Substitutions in a nanobody modeled against an actinomycete carrier domain-containing protein

The target is a carrier domain-containing protein from Actinomycetes, possibly a single domain of it.

Target sequence: MTPAEIAALMREITEVDEIGVDDDFFHAGGKSWDALSLLVILAERSDVKLSLLDVFHTRTPSRLADLIAHRSVTER

Starting nanobody, numbered sequentially along the chain: QVQLVESGGGLVQAEGSLRLSCLVSGDISSNYVLGWYRQAPGKQREFVARIFPGDITGYADSVRGRFTISKDNSKKTLYLQMGSLQPEDTAVYYCRLIARNFYWGQGTQVTVSS

Structure prediction before any mutation:
């Protein structure tokens, strides 16, 4: 998944129009429940398992996309 | 193709109760999030309640203790039990599904008179 795709999912989940690929999800208005919703849809769209800690640590669409790409290659 | 159909809205007096239903039809994944949102005239749509896999629930602070979200997996139906209703709860209530894709229902009007 690309940074742009993840940013679009974040905007859809939170209904915040101005979440770009380098914006901190939580600073932009994302809540813990929004992060959990994001994990559900990412699990359905990717082969990679993620946790709330992964979202908390990456915080941005770009860094989360990098983590997903890394785990796809390394299997976890 | 997924469809969401809300029902149970109407006019109710303050301190009254209503139960909303949302029938989910079509093919959906095994993991999904169902929720209720509402939009009052002239306001942005806001989160009300959400139920996650494993029956984990979350509520907006404004409805906590008054509203209860639940589902019946055998009937593919989401419920919102609304108690102690106040005029500020007046809105169109929407069912939402988050799965591989996003889905909204058409909404059902709830009007709470004083």

All structures here are computed, so every effect on binding is a prediction rather than a measurement.

Round 1 tests N31R and F52I. Benchmarked against the starting design, which is the current lead, the variant ranks far lower for predicted binding. In the lead, N31 of CDR1 grazes target V40 and E44, while F52 of CDR2 rests on target W33, L36 and S37. The variant has no reliable pose, but losing a broad ring from that largely nonpolar surface is a plausible cost.

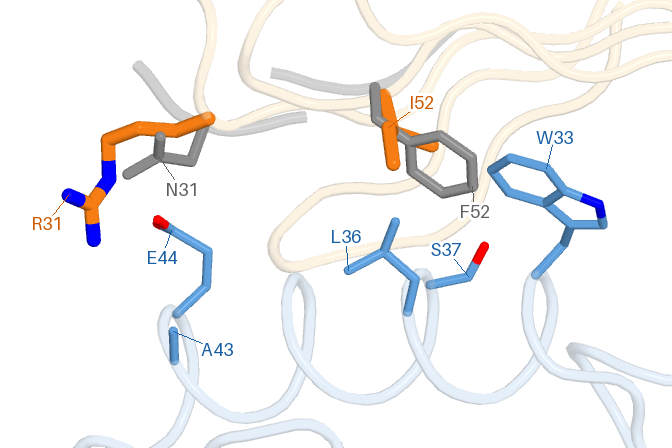
F52I and N31R are laid onto the earlier pose near target W33, L36, S37 and E44, with old side chains gray, new ones orange and target residues blue. Here and below, any dashes link polar atoms that lie close in one sampled model; the text counts only contacts that most of the models share.

In round 2, the N31E/A99I variant's predicted binding falls far below the current lead's. Both original residues lie close to target E44, and A99 of CDR3 also brushes target I41. No dependable pose emerges; charge repulsion at 31 or crowding at 99 could be responsible.

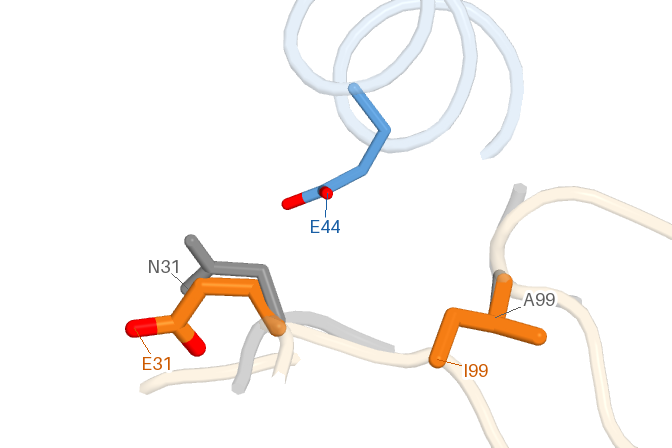
N31E and A99I are shown with target E44.

Should round 3's R50Y and G58F be adopted, the target is predicted to be held more tightly. In CDR2, Y50 still lies against target W33 but gives up arginine's hydrogen bond to that residue's backbone and its salt bridge with target D34. F58 reaches target W33 and L36, where glycine offered almost nothing, and framework F47 also meets target W33. Better burial of this tryptophan may outweigh the lost polar bonds. Both substitutions are carried forward.

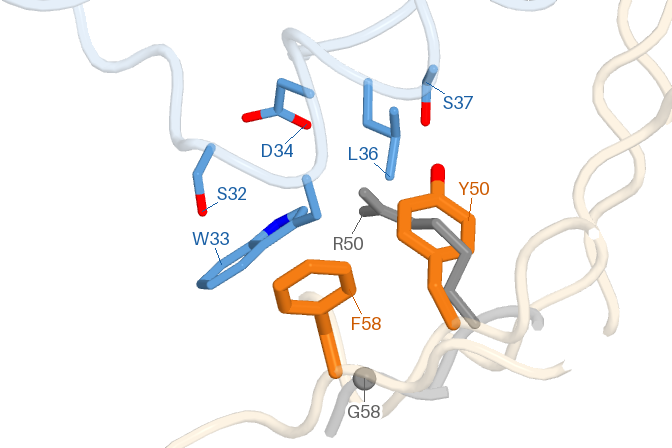
R50Y and G58F are shown with target W33, D34, L36 and S37.

In round 4, the F58N/F102L variant is predicted to engage the target about as strongly as the current lead does. N58 only skims target W33. In CDR3, L102 keeps phenylalanine's contacts with target E12, I13 and I41 but misses target L9. New contacts, including a hydrogen bond from binder N101 to target R45, may compensate. The lead is unchanged.

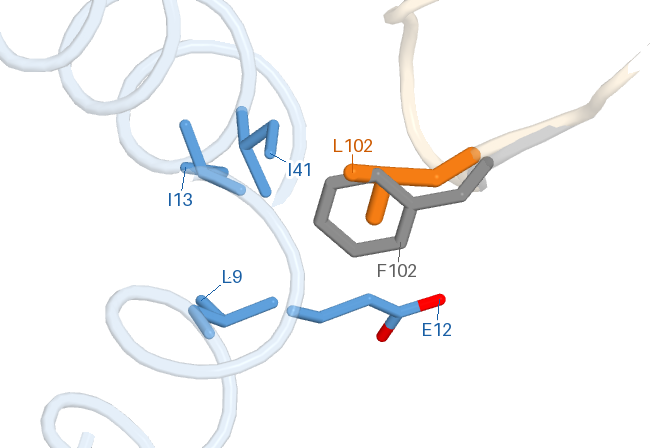
F102L is shown with target L9, E12, I13 and I41.

Round 5 combines F52I and R100M, which greatly weakens predicted binding. I52 scarcely reaches target L36 and leaves target W33 and S37. In CDR3, M100 keeps the main-chain hydrogen bond to target R45, but loses arginine's packing there and its hydrogen bond to the backbone of target E44. Two separate contact patches suffer at once.

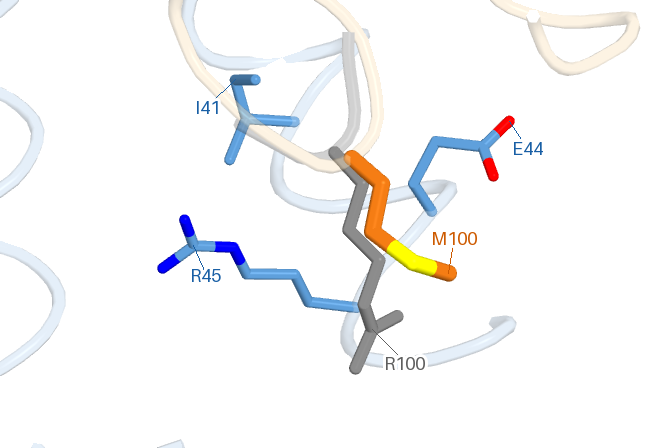
R100M is shown with target I41, E44 and R45.

Round 6 tests V33A and F58G. Benchmarked against the current lead, the variant ranks about equally for predicted binding and is not kept. A33 in CDR1 largely withdraws from target V40, and G58 gives up target W33 and L36. Binder Y50 and F52 pick up target L36 and V40, respectively, suggesting that neighbors can cover for the missing side chains.

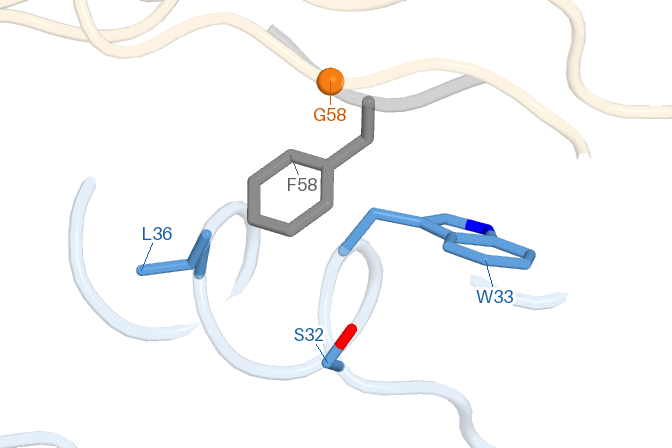
F58G is shown with target S32, W33 and L36.

In round 7, the Y50F/I98W variant's predicted binding trails the current lead's by a wide margin. The variant cannot be placed reliably. Y50F removes only a hydroxyl from the ring against target W33, whereas I98W puts a much larger CDR3 side chain beside target S37, V40 and I41. Crowding at 98 seems the likelier cause, though neither substitution is isolated.

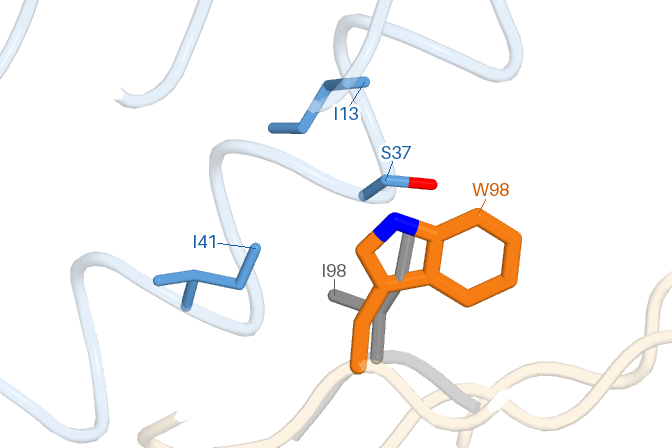
I98W is shown with target I13, S37 and I41.

Should round 8's F58L and R100H be adopted, the target is expected to be held more weakly. L58 preserves the contacts with target W33 and L36. H100 retains only the main-chain bond to target R45, losing the packing there and the bond to target E44, which points toward the shorter side chain at 100.

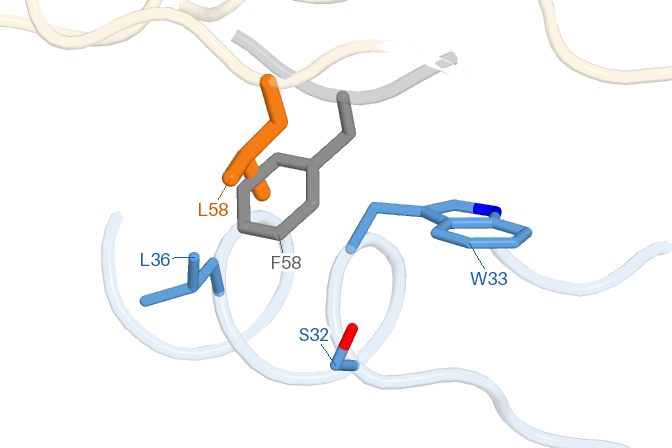
F58L is shown with target S32, W33 and L36.

In round 9, the V33A/I56L variant is predicted to engage the target more strongly than the current lead does. A33 eases away from target V40, and L56 in CDR2 brushes target L36, where isoleucine had no stable contact. Binder F52 and I98 now settle against target V40, and I98 also against target S37. Alanine may make room for these neighbors, as similar shifts in round 6 suggest, but the gain belongs to the pair. Both are carried forward.

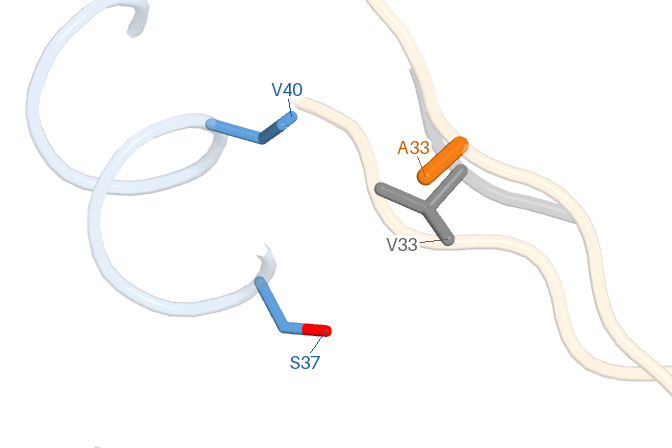
V33A is shown with target S37 and V40.

Round 10's I98V leaves predicted binding essentially unchanged. Valine meets target S37, V40 and I41 just as isoleucine does, so a compact branched side chain appears sufficient against this helix. The current lead keeps I98.

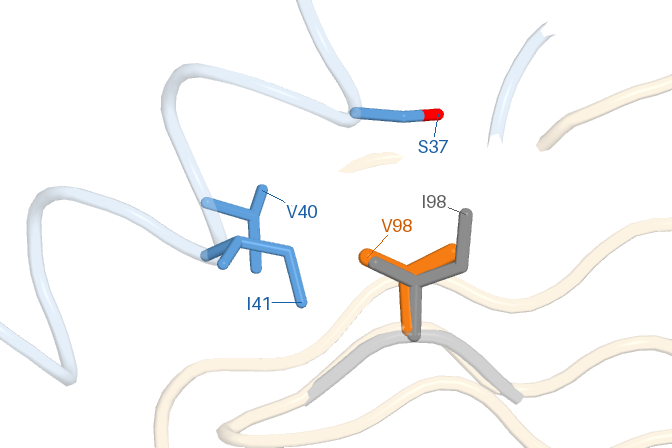
I98V is shown with target S37, V40 and I41.

Round 11 tests N31L and Y32L in CDR1. Benchmarked against the current lead, the variant ranks far lower for predicted binding. Leucine cannot reproduce the hydrogen bond that N31 now makes to target E44. Y32 only grazes target V40 and may matter more for loop shape, but without a trustworthy pose the cause remains open.

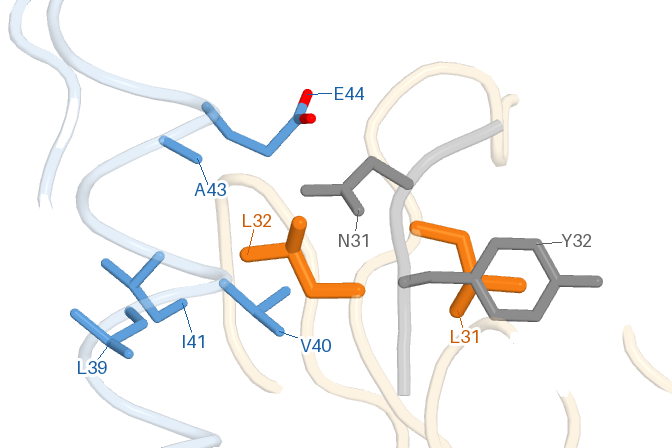
N31L and Y32L are laid onto the earlier pose near target V40, I41, A43 and E44.

In round 12, the N31R/R96N variant's predicted binding falls well short of the current lead's. R31 loses the hydrogen bond to target E44 and lies only loosely beside it, despite their opposite charges. In CDR3, R96 hydrogen-bonds to the backbone of target E12 and I13, whereas N96, probably too short, makes no lasting contact.

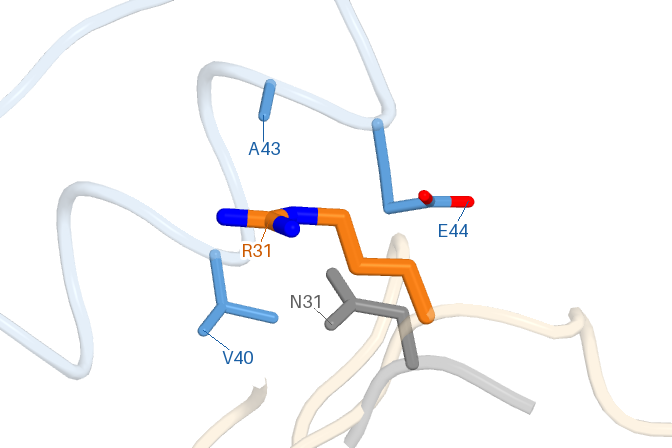
N31R is shown with target V40, A43 and E44.

Should round 13's F52L be adopted, the target is predicted to be held far more weakly. Phenylalanine spans target W33, L36, S37 and V40, while leucine keeps only target L36. This lone substitution suggests that hydrophobicity is not enough without the ring's breadth, consistent with both earlier F52I variants.

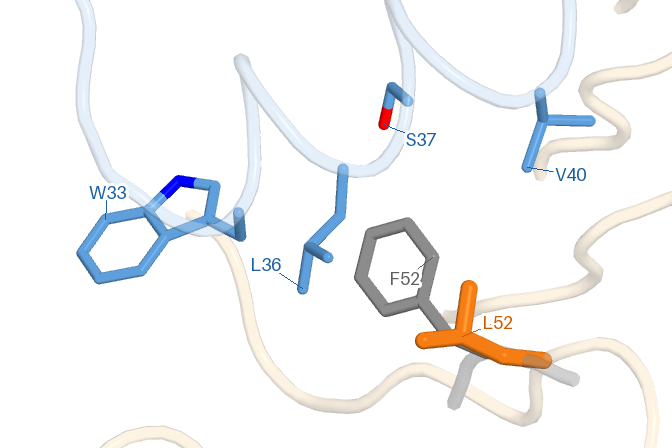
F52L is shown with target W33, L36, S37 and V40.

In round 14, the I98M/R100W variant is predicted to engage the target much less strongly than the current lead does. M98 trades target V40 for target I13. W100 still lies against target E44 and R45 and keeps the main-chain bond, but loses arginine's hydrogen bond to the target E44 backbone. Bulk may be a poor replacement for that bond, although M98 could also contribute.

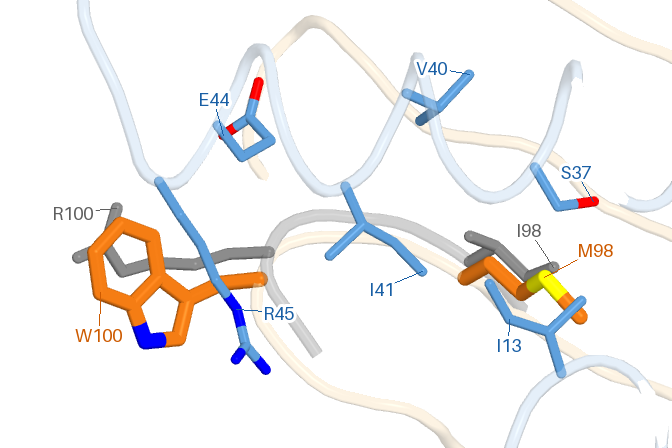
I98M and R100W are shown with target I13, V40, E44 and R45.

Round 15 pairs A99V with R100N, which sharply weakens predicted binding. Valine adds bulk where A99 sits near target V40, I41 and E44, and asparagine lacks the reach that R100 has along target E44 and R45. With no well-defined pose, either explanation is tentative.

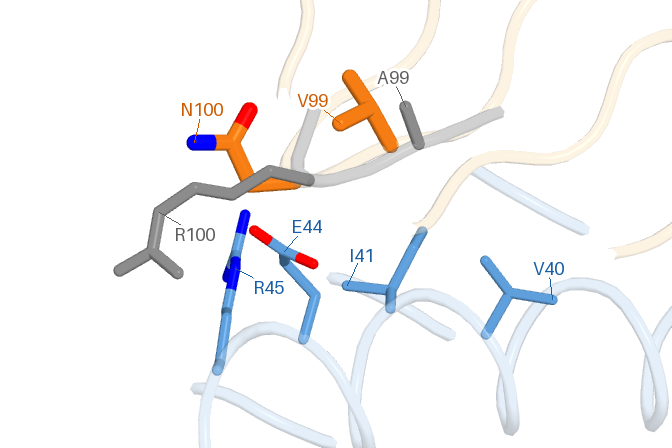
A99V and R100N are shown with target V40, I41, E44 and R45.

Round 16 tests R96Y alone. Benchmarked against the current lead, the variant ranks far lower for predicted binding and yields no reliable pose. Arginine's long, flexible side chain can donate hydrogen bonds to the backbone carbonyls of target E12 and I13, near the end of a helix. Tyrosine, like asparagine earlier, apparently cannot fill that role.

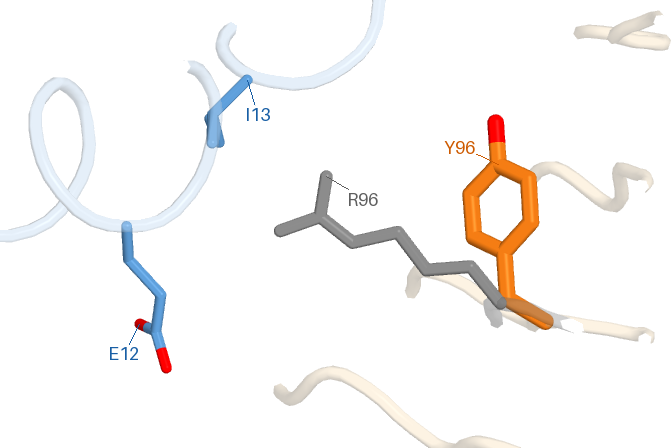
R96Y is shown with target E12 and I13.

In round 17, the I98Y/F102K variant's predicted binding is far poorer than the current lead's. Its pose is uncertain. Tyrosine may crowd the space by target S37, V40 and I41, as suspected for tryptophan, while lysine brings a charge to the mostly nonpolar patch that F102 covers at target L9, I13 and I41.

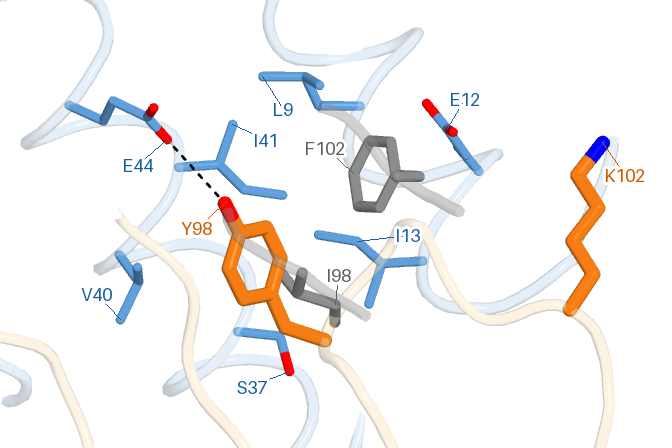
I98Y and F102K are shown with target L9, I13, S37, V40 and I41.

Should round 18's Y50K be adopted, the target is predicted to be held more tightly. Lysine gives up tyrosine's packing on target W33 and hydrogen-bonds to target S37, although binder I98 loses its hold on target S37 and V40. With binder F47, F52 and F58 already around target W33, a flexible donor may be more useful here than another ring. K50 is carried forward.

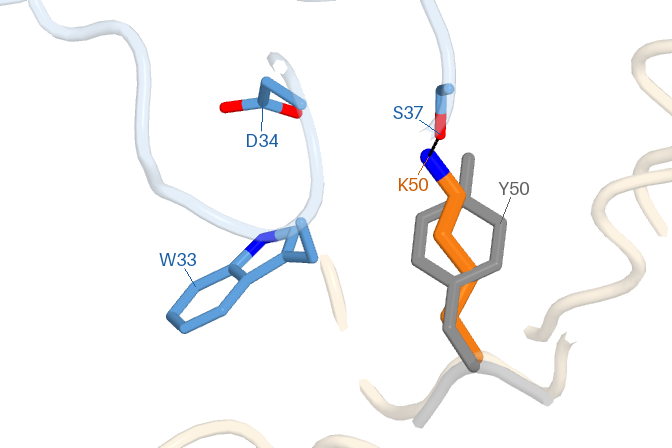
Y50K is shown with target W33, D34 and S37.

In round 19, the N31Q/R100H variant is predicted to engage the target less strongly than the current lead does. Q31 only skims target V40, which N31 now rests against. H100 keeps the hydrogen bonds to target E44 and R45 but no longer packs against target E44. Both positions seem to fit less closely, and the lead stands.

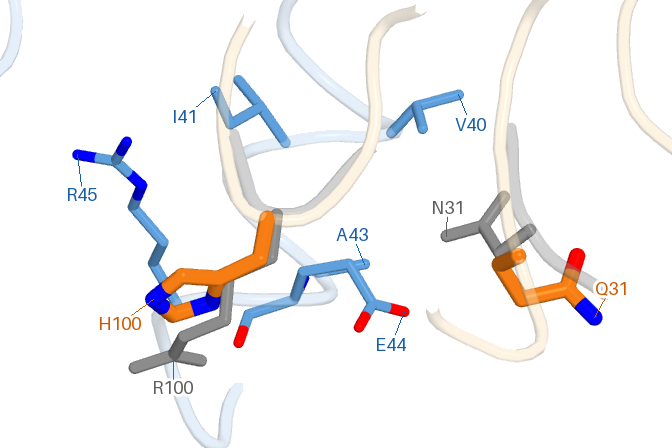
N31Q and R100H are shown with target V40, A43, E44 and R45.

The best design overall comes from round 18 and carries V33A, R50K, I56L and G58F. It ranks far above the starting design for predicted binding, and its interface is modeled with confidence.

Final sequence: QVQLVESGGGLVQAEGSLRLSCLVSGDISSNYALGWYRQAPGKQREFVAKIFPGDLTFYADSVRGRFTISKDNSKKTLYLQMGSLQPEDTAVYYCRLIARNFYWGQGTQVTVSS

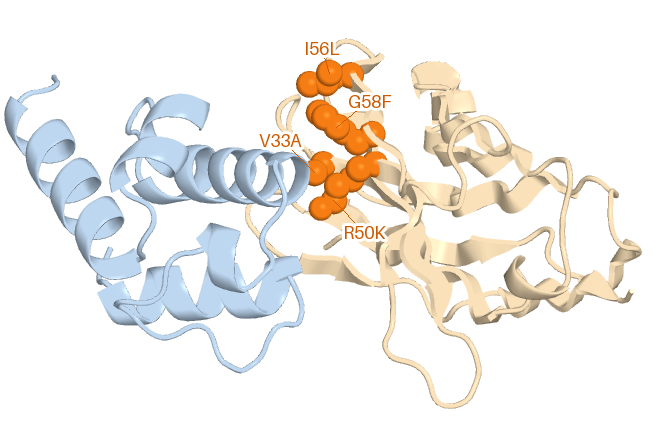
The final complex shows the target in pale blue and the binder in pale orange, with side chains that differ from the start as orange spheres.

The predictions favor a binder that covers the target's nonpolar helical surface and secures its edges with polar bonds. The clearest preferences, each supported by a single substitution, are phenylalanine at binder position 52, across target W33, L36, S37 and V40, and arginine at 96, reaching the backbone of target E12 and I13. Lysine at 50, bonded to target S37, is preferred over tyrosine. Binder R100 along target E44 and R45 also appears important, though it is only ever replaced alongside another residue. Binder S29 bonds to target E44, and framework R45 forms a salt bridge with target E15.

Elsewhere, the models favor isoleucine or valine at binder position 98 and a hydrophobic residue at 102, facing target I13 and I41. A33 and L56 help as a pair, and position 58 appears tolerant. The predictions argue against aliphatic replacements at 52 and against removing either CDR3 arginine. On the weaker evidence of paired substitutions, they also discourage replacing N31 or Y32, enlarging 98 or 99, and placing lysine at 102.